Mutating an antibody against a SWIM-type domain-containing protein

The target is a SWIM-type domain-containing protein from Cytophagales, possibly just one domain of it: MLPFPNFEQVIDTKILSAGYRYYAYQHIIEITLKDIGEWVAKVKGSQIYDVEIKLGNGYVEYFKCDCADGSLGEVCKHVVAVLYHIRESQMQTREDFAAFNTEVQTMLKDIPKEDMEAFMVSFASQNKNFREKLMAEFGE

The starting antibody Fv has heavy (HC) and light (LC) chains, each numbered sequentially: VH: QVQLVQSGAEVKKPGSSVKVSCKASGGNFRRLAFSWVRQAPGQGLEWMGGIFLYIGLTNYAQKFQGRVTITADESTSTAYMELSSLRSEDTAVYYCARTDIPKPLLEDIWGQGTMVTVSS VL: DIQMTQSPSTLSASVGDRVTITCRASRDIENFLAWYQQKPGKAPKLLIYLADILQSGVPSRFSGSGSGTEFTLTISSLQPDDFATYYCQQNFDIVEWTFGGGTKVEIK

Here is the predicted structure of the unmutated complex.
Amino acid sequence: MLPFPNFEQVIDTKILSAGYRYYAYQHIIEITLKDIGEWVAKVKGSQIYDVEIKLGNGYVEYFKCDCADGSLGEVCKHVVAVLYHIRESQMQTREDFAAFNTEVQTMLKDIPKEDMEAFMVSFASQNKNFREKLMAEFGE
Amino acid sequence: QVQLVQSGAEVKKPGSSVKVSCKASGGNFRRLAFSWVRQAPGQGLEWMGGIFLYIGLTNYAQKFQGRVTITADESTSTAYMELSSLRSEDTAVYYCARTDIPKPLLEDIWGQGTMVTVSS
Amino acid sequence: DIQMTQSPSTLSASVGDRVTITCRASRDIENFLAWYQQKPGKAPKLLIYLADILQSGVPSRFSGSGSGTEFTLTISSLQPDDFATYYCQQNFDIVEWTFGGGTKVEIK
């Protein structure tokens, strides 16, 4: 069973290299999240191959490719290419969120506590969801 | 913009080792592929090996297999090349170079070079 | 290792000449070939990647062609700035480069 996101640990280096090159040179021509943790993709090699990936519990629970190696149940470069795409997409999402949080933290460091309190009280009066969360976290 | 700054020139005795550093600024160090290329005086370019941390790949030219070690320290954004059992034929300028994969060759950046002289 | 055989090793030409340099790979490398220009005392400069794509800022008089095992760099009308040494380089596998022996283009 392939670990995810750390699938490189159990895949042959030649397959990793070929798969990363396929990802990097945009051989994935279609990819769709069809359900939570389930992707379907079309990968261009000698022909167009169909790839399916299901992730869960820190593993690739299921993978399929209709290429020659995939038809034998082997992890192929097409599956690896899709795994790189999925991991990169998830990393970008996390990086975007982290960058936003860091930017906010930097901005907040120089704001006087009283100004921050005034803002929070004002926003809590205008936004029910924020007010409820504020009271849940810090209220008695 | 990404820049590569290499360690300074070295004079070494035959049989010793040299370790050349290459510090990268800018970019995501883990996602950079690094190669080491040398050029002896009046000679052509000779690839020695490379490293790509993102997929855990290190490769060496067959000629240098067993004598060269290429490593990288992500915390300092520095790649290293160590060449052992030095001979006079190893006198050369040693370059580090990088590409941004999946954007190969779009940011083909070379370090300034490190002269290594092997003499008794 | 993939071997790259580059010819000629030296080429004498005049400004305005059409210059052709060839490179042969020991096995099929598809289009994973680059061309570099190097002037004395300087690091190599990328001219062409993926066999036929010009790097940004490279004059259109440079062109590349070929695939598989046979590749060509052409300078349609040689300029004074083009007297340099040229190298082909395969990058078929990630972080596995091989350079050709180089072609020194000299003023006639």
């Amino acid at each position: 069973m392939l670990p995810f996101p750390n699938f490189e640990q159990v895949i042959d280096t030649k397959i990793l290299s070929a798969g990363y090159r396929y990802y990097a040179y945009q051989h994935i021509i279609e990819i769709t999240l069809k359900d939570i943790g389930e992707w379907v993709a079309k990968v261009k090699g000698s022909q167009i191959y169909d790839v399916e990936i299901k992730l869960g519990n820190g593993y690739v629970e299921y993978f399929k490719c209709d290429c020659a190696d995939g038809s034998l149940g082997e992890v192929c470069k097409h599956v690896v290419a899709v795994l790189y795409h999925i991991r990169e997409s998830q990393m970008q999402t996390r990086e975007d969120f982290a960058a936003f949080n860091t930017e906010v933290q930097t901005m907040l460091k120089d704001i006087p506590k009283e100004d921050m309190e005034a803002f929070m009280v004002s926003f809590a009066s205008q936004n029910k969801n924020f007010r409820e969360k504020l009271m849940a976290e810090f209220g008695e | 913009q990404v820049q590569l700054v290499q360690s300074g020139a070295e004079v070494k005795k035959p049989g010793s080792s040299v370790k050349v550093s290459c510090k990268a600024s800018g970019g995501n160090f883990r996602r950079l592929a690094f190669s080491w290329v040398r050029q002896a005086p009046g000679q052509g370019l000779e690839w020695m090996g490379g490293i790509f941390l993102y997929i855990g790949l290190t490769n060496y030219a067959q000629k240098f297999q067993g004598r060269v070690t290429i490593t990288a320290d992500e915390s300092t954004s520095t790649a290293y090349m160590e060449l052992s059992s030095l001979r006079s034929e190893d006198t050369a300028v040693y370059y580090c170079a990088r590409t941004d994969i999946p954007k190969p060759l779009l940011e083909d950046i070379w370090g300034q070079g490190t002269m290594v002289t092997v003499s008794s | 290792d993939i071997q790259m055989t580059q010819s000629p090793s030296t080429l004498s030409a005049s400004v305005g000449d059409r210059v052709t340099i060839t490179c042969r790979a020991s096995r099929d490398i598809e289009n994973f070939l680059a061309w570099y220009q190097q002037k004395p005392g300087k690091a190599p400069k990328l001219l062409i990647y993926l066999a036929d794509i010009l790097q940004s800022g490279v004059p259109s008089r440079f062109s590349g062609s070929g695939s598989g095992t046979e590749f060509t760099l052409t300078i349609s009308s040689l300029q004074p700035d083009d007297f340099a040494t040229y190298y082909c380089q395969q990058n078929f596998d990630i972080v596995e480069w091989t350079f050709g022996g180089g072609t020194k283009v000299e003023i006639k």

All structures, and all gains, losses and ties, are computed estimates rather than measurements.

Trial 1 mutates LC phenylalanine 92 and LC aspartate 93 to tryptophan. In CDR-L3, LC Phe92 makes a backbone hydrogen bond to target Arg21, while LC Asp93 grazes target Lys14. The variant ranks about level, so the starting design remains the current lead. LC Trp92 keeps the bond and LC Trp93 packs against target Lys14 and Ser17, apparently to little benefit.

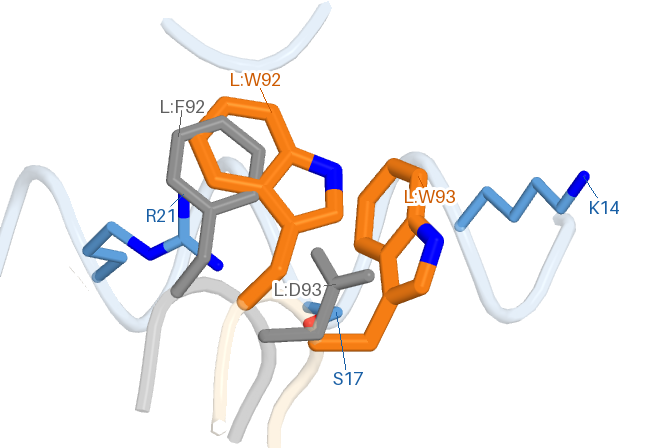
LC Trp92 and Trp93 near target Lys14, Ser17 and Arg21, with old side chains gray, new ones orange and target residues blue. Here and below, any dashes link polar atoms that lie close in one sampled model; the description keeps to bonds found in a majority of the models.

Trial 2 changes HC proline 102 to aspartate and LC leucine 50 to isoleucine. The originals rest against target Ala24 and Tyr25, respectively, both in a helix. This pair ranks worse and is dropped. No reliable pose emerges, but a charge may be a poor partner for alanine's methyl group.

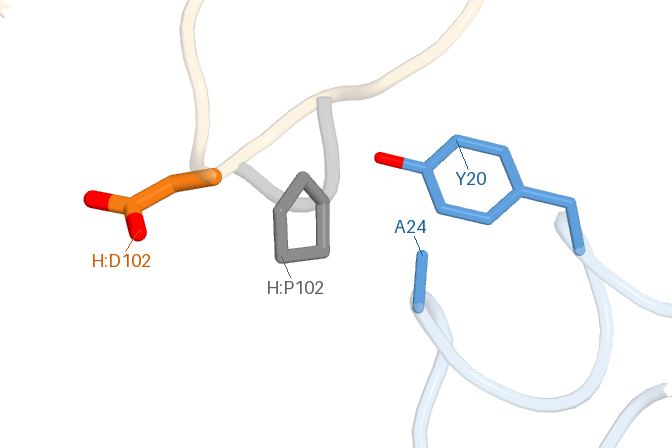
HC proline 102 to aspartate, with target Tyr20 and Ala24.

Trial 3 takes HC arginine 31 to valine and LC phenylalanine 32 to asparagine. The arginine, in CDR-H1, forms a salt bridge with target Glu88, and the phenylalanine, in CDR-L1, packs on target Arg21 and Tyr25. The mutations are predicted to impair binding greatly. Their pose is uncertain, though losing both a charge pair and an aromatic surface could explain the drop.

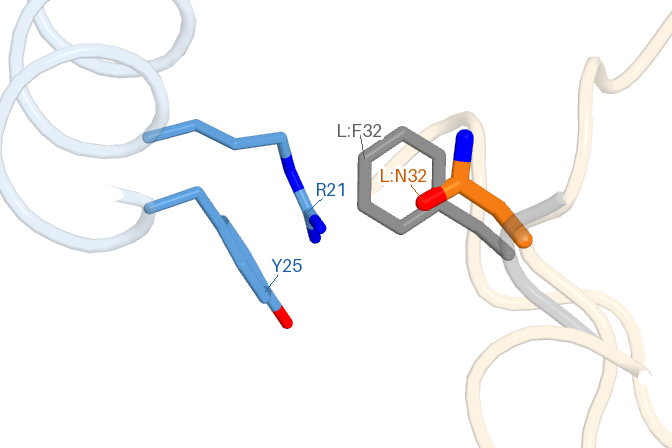
LC phenylalanine 32 to asparagine, overlaid on the earlier pose beside target Arg21 and Tyr25.

Trial 4 combines HC tyrosine 54 to phenylalanine, LC phenylalanine 32 to tryptophan and LC phenylalanine 92 to tyrosine. HC Tyr54, in CDR-H2, packs on target Tyr20 and Tyr84 and hydrogen-bonds to Glu88, while both LC residues touch target Arg21. The combination underperforms in silico. Its contacts are unresolved, but removing the HC Tyr54 hydroxyl may cost that hydrogen bond.

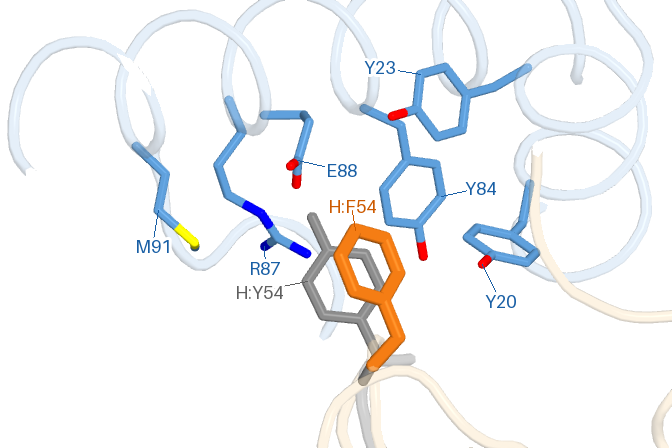
HC tyrosine 54 to phenylalanine, with target Tyr20, Tyr84 and Glu88.

Trial 5 mutates HC leucine 57, which touches target Thr13, to histidine. It also changes LC asparagine 91 to glutamine and LC phenylalanine 92 to tyrosine, where both backbones hydrogen-bond to target Arg21. The result ranks worse. Backbone bonds can survive side-chain swaps, and without a dependable pose the cause stays unclear.

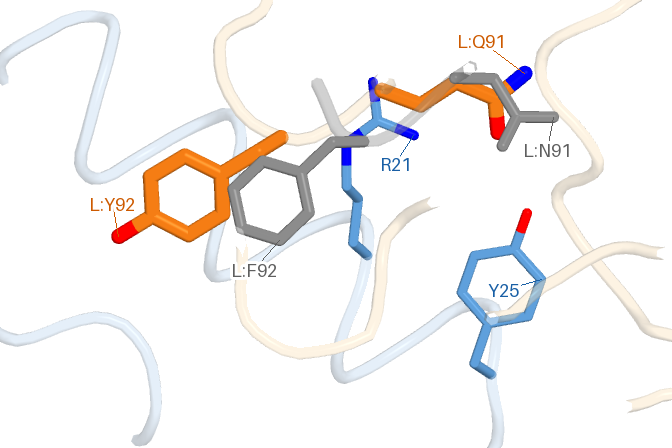
LC asparagine 91 to glutamine and phenylalanine 92 to tyrosine, near target Arg21 and Tyr25.

Trial 6 changes HC arginine 31 to tyrosine and HC leucine 57 to phenylalanine, at the contacts with target Glu88 and Thr13. The current lead outperforms this variant in silico. Neither ring can be placed with confidence, but tyrosine cannot replace the salt bridge, and phenylalanine may be too bulky.

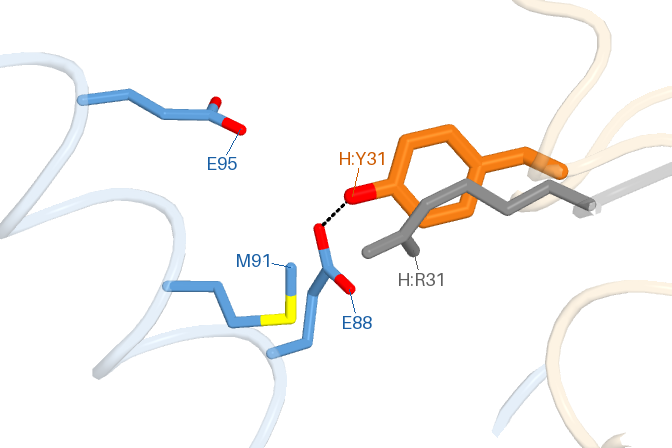
HC arginine 31 to tyrosine, with target Glu88, Met91 and Glu95.

Trial 7 takes HC arginine 31 to aspartate, HC proline 102 to glutamate and HC proline 104 to asparagine. The originals meet target Glu88, Ala24 and Tyr25, respectively. The variant ranks far worse, with no trustworthy pose. Aspartate could repel target Glu88, and losing two prolines may loosen CDR-H3.

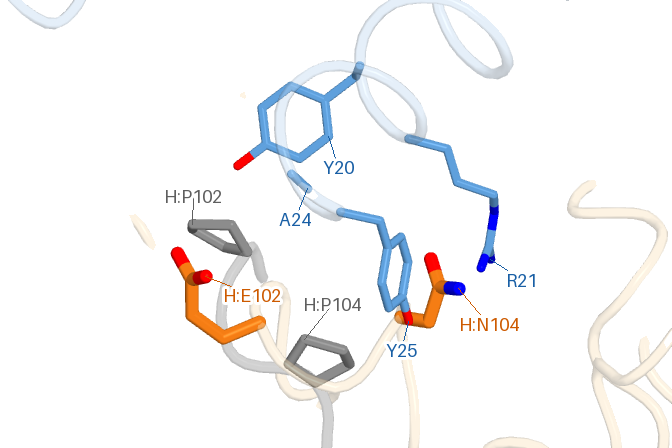
HC proline 102 to glutamate and proline 104 to asparagine, overlaid on the earlier pose near target Ala24 and Tyr25.

Trial 8 pairs HC tyrosine 54 to phenylalanine with LC phenylalanine 32 to leucine. The tyrosine touches target Tyr20, Tyr84 and Glu88, and the phenylalanine target Arg21 and Tyr25. A large loss of binding is predicted. The pose is unsettled, but the missing hydroxyl and the missing flat ring are both plausible causes.

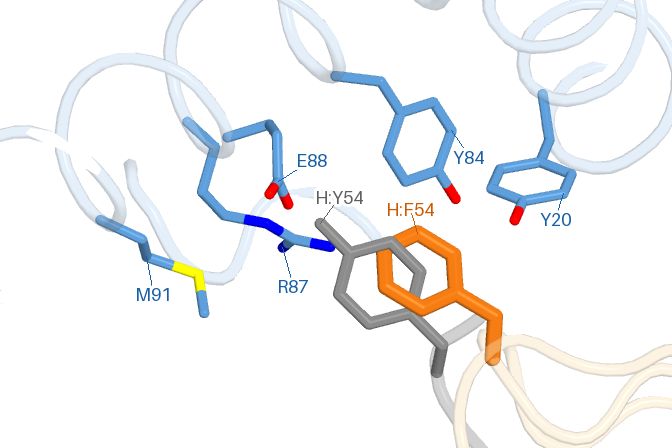
HC tyrosine 54 to phenylalanine, among target Tyr20, Tyr84, Arg87 and Glu88.

Trial 9 changes HC isoleucine 55 to arginine, HC isoleucine 101 to leucine and LC isoleucine 94 to threonine. All three pack on target Tyr20; HC Ile55 also reaches target Tyr84, and LC Ile94 target Arg21. This set underperforms badly in silico. No firm pose results, though two polar replacements may disrupt the hydrophobic cover around target Tyr20.

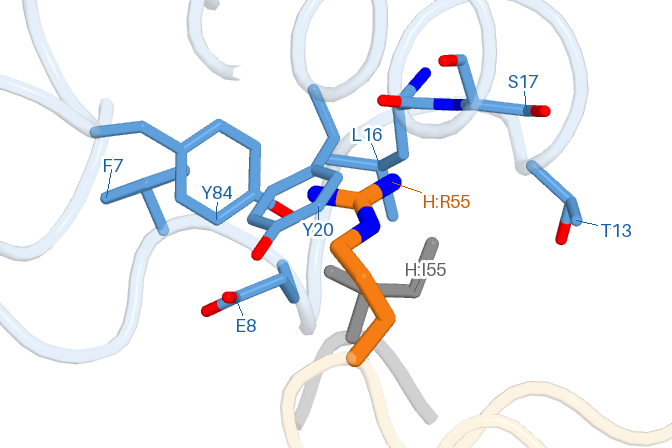
HC isoleucine 55 to arginine, overlaid on the earlier pose near target Leu16, Tyr20 and Tyr84.

Trial 10 mutates HC isoleucine 55, against target Tyr20 and Tyr84, to histidine, and HC proline 102, against target Ala24, to methionine. The pair ranks far worse and cannot be positioned reliably. Methionine is nonpolar, so if position 102 contributes, proline's shape may matter beyond its lack of charge.

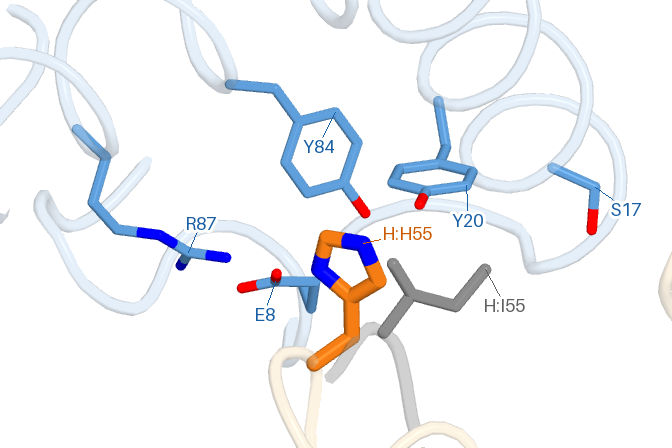
HC isoleucine 55 to histidine, with target Ser17, Tyr20 and Tyr84.

Trial 11 brings together HC arginine 31 to isoleucine, HC isoleucine 55 to valine and LC phenylalanine 92 to methionine. The originals engage target Glu88, the Tyr20 and Tyr84 rings, and Arg21, respectively. These mutations are predicted to impair binding. Although the pose is doubtful, the salt bridge is again forfeited, and valine may underfill isoleucine's space.

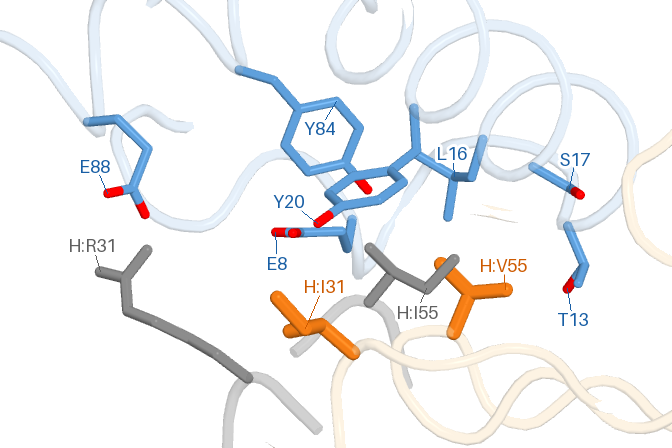
HC isoleucine 55 to valine and arginine 31 to isoleucine, near target Tyr20, Tyr84 and Glu88.

Trial 12 changes HC arginine 31 to histidine, HC tyrosine 54 to methionine and LC isoleucine 94 to tyrosine. Both HC residues bond to target Glu88, while the isoleucine touches target Tyr20 and Arg21. The variant ranks worse, leaving the starting design ahead. Its contacts are uncertain, but methionine and a mostly neutral histidine probably serve target Glu88 poorly.

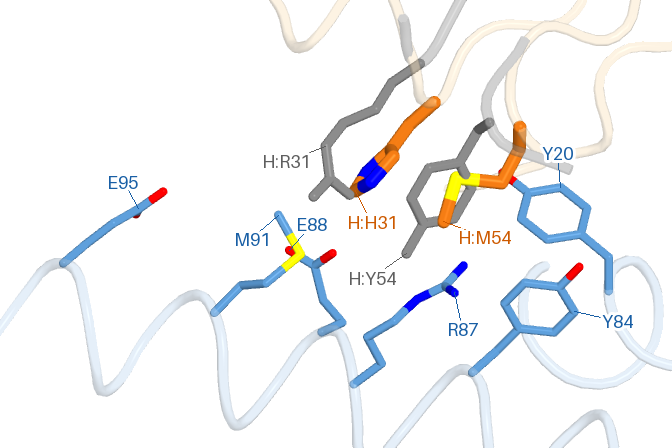
HC tyrosine 54 to methionine and arginine 31 to histidine, near target Tyr20, Tyr84 and Glu88.

Trial 13 takes HC isoleucine 101, which packs on target Tyr20, to leucine, and LC asparagine 31, which has no steady contact, to aspartate. The variant outperforms the current lead in silico and replaces it. HC Leu101 keeps the packing, while LC Asp31 hydrogen-bonds to target His27, in a loop, and forms a salt bridge with target Lys44, on a strand. Nearby, LC Phe32 gains target His27. HC Pro102 adds target Tyr23, and HC Ile55 trades target Tyr20 for Ser17. The new charge pair is a plausible reason, though neither mutation is tested alone.

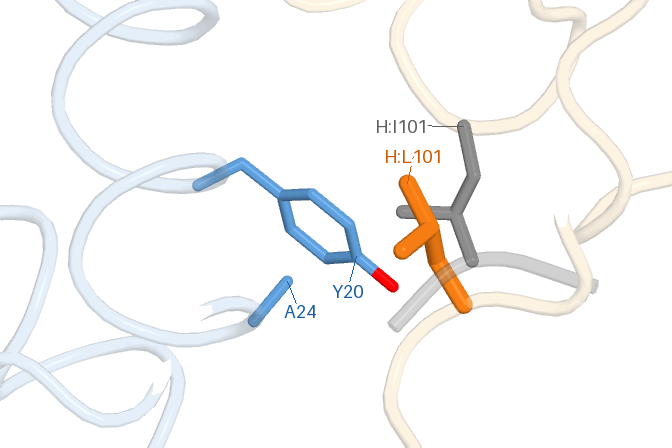
HC isoleucine 101 to leucine, with target Tyr20 and Ala24.

Trial 14 mutates HC leucine 106 to tyrosine and LC aspartate 93 to glutamate. In the current lead, the leucine packs on target Tyr25 and the aspartate brushes target Ser17 and Arg21. The pair ranks far worse and is discarded. No clear pose explains why, but since LC position 93 accepted tryptophan, crowding by HC Tyr106 is one possibility.

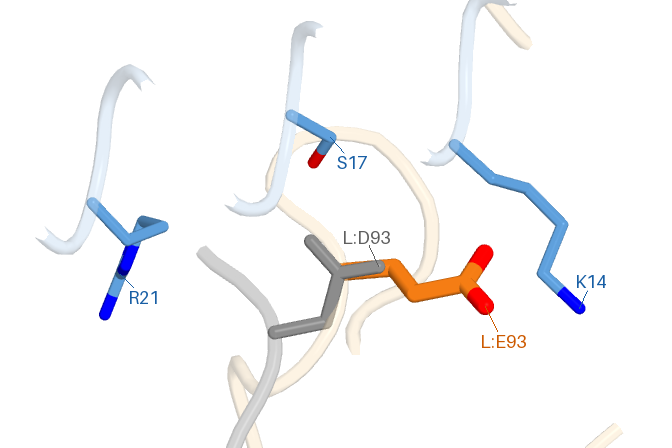
LC aspartate 93 to glutamate, near target Lys14, Ser17 and Arg21.

Trial 15 combines HC leucine 57 to threonine, HC threonine 99 to glutamate and LC isoleucine 94 to phenylalanine. The leucine now only skims target Thr13 and Ser17, the threonine has no consistent partner, and the isoleucine packs on target Tyr20 and Arg21. Together they are predicted to improve binding greatly, and all are kept. HC Thr57 packs on target Thr13, HC Glu99 hydrogen-bonds to target Tyr25, and LC Phe94 lies against target Ser17 and Arg21. HC Ile55 regains target Tyr20, HC Leu106 leaves target Tyr25, and LC Glu30 exchanges a salt bridge to target Lys77 for contacts with Ser46. The added hydrogen bond and altered packing may share the credit.

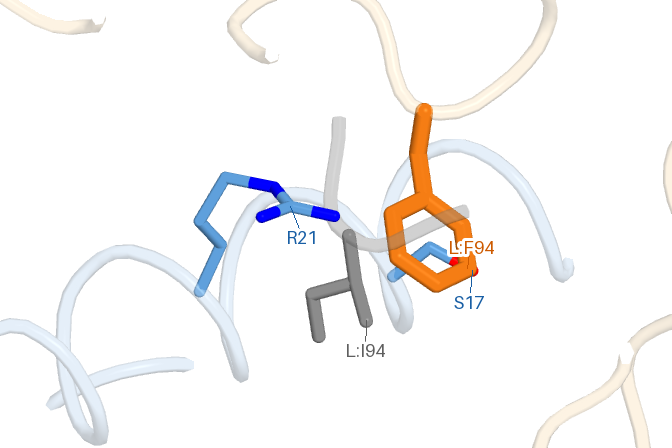
LC isoleucine 94 to phenylalanine beside target Ser17 and Arg21, with the old binder overlaid on the new pose.

The best design carries the mutations from trials 13 and 15 and ranks far better than the start, with a moderately confident modelled interface: VH: QVQLVQSGAEVKKPGSSVKVSCKASGGNFRRLAFSWVRQAPGQGLEWMGGIFLYIGTTNYAQKFQGRVTITADESTSTAYMELSSLRSEDTAVYYCAREDLPKPLLEDIWGQGTMVTVSS VL: DIQMTQSPSTLSASVGDRVTITCRASRDIEDFLAWYQQKPGKAPKLLIYLADILQSGVPSRFSGSGSGTEFTLTISSLQPDDFATYYCQQNFDFVEWTFGGGTKVEIK

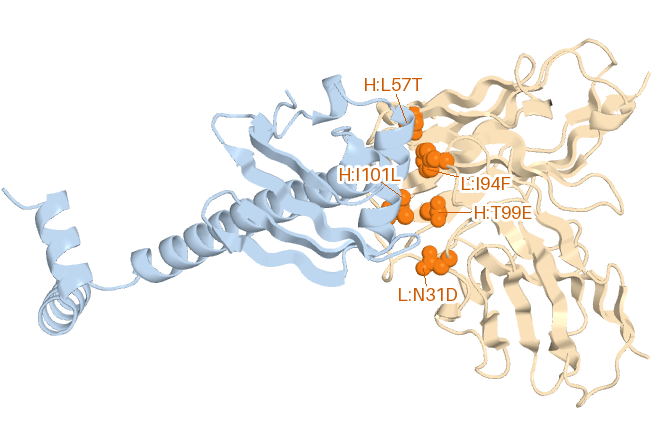
The final complex, with the target pale blue, the antibody pale orange and mutated side chains as orange spheres.

The predictions favor hydrophobic cover for the target helix bearing Tyr20, Arg21, Ala24 and Tyr25. HC Phe52, Tyr54, Ile55 and Leu101 surround target Tyr20, and HC Pro102 sits on target Ala24. LC Phe32 and Phe94 lay rings against target Arg21, and LC Leu50 packs on target Tyr25. Compact HC Thr57 appears to suit target Thr13.

They also favor matched polar partners: HC Arg31 and the HC Tyr54 hydroxyl for target Glu88, LC Asp31 for target His27 and Lys44, and HC Glu99 for target Tyr25. Both new acids occupy positions that previously lacked steady contacts.

The computed rankings argue against removing the partners of target Glu88, putting polar groups into the packing around target Tyr20, or replacing HC Pro102 or LC Phe32. Because every trial combines mutations, each single-position preference remains an inference.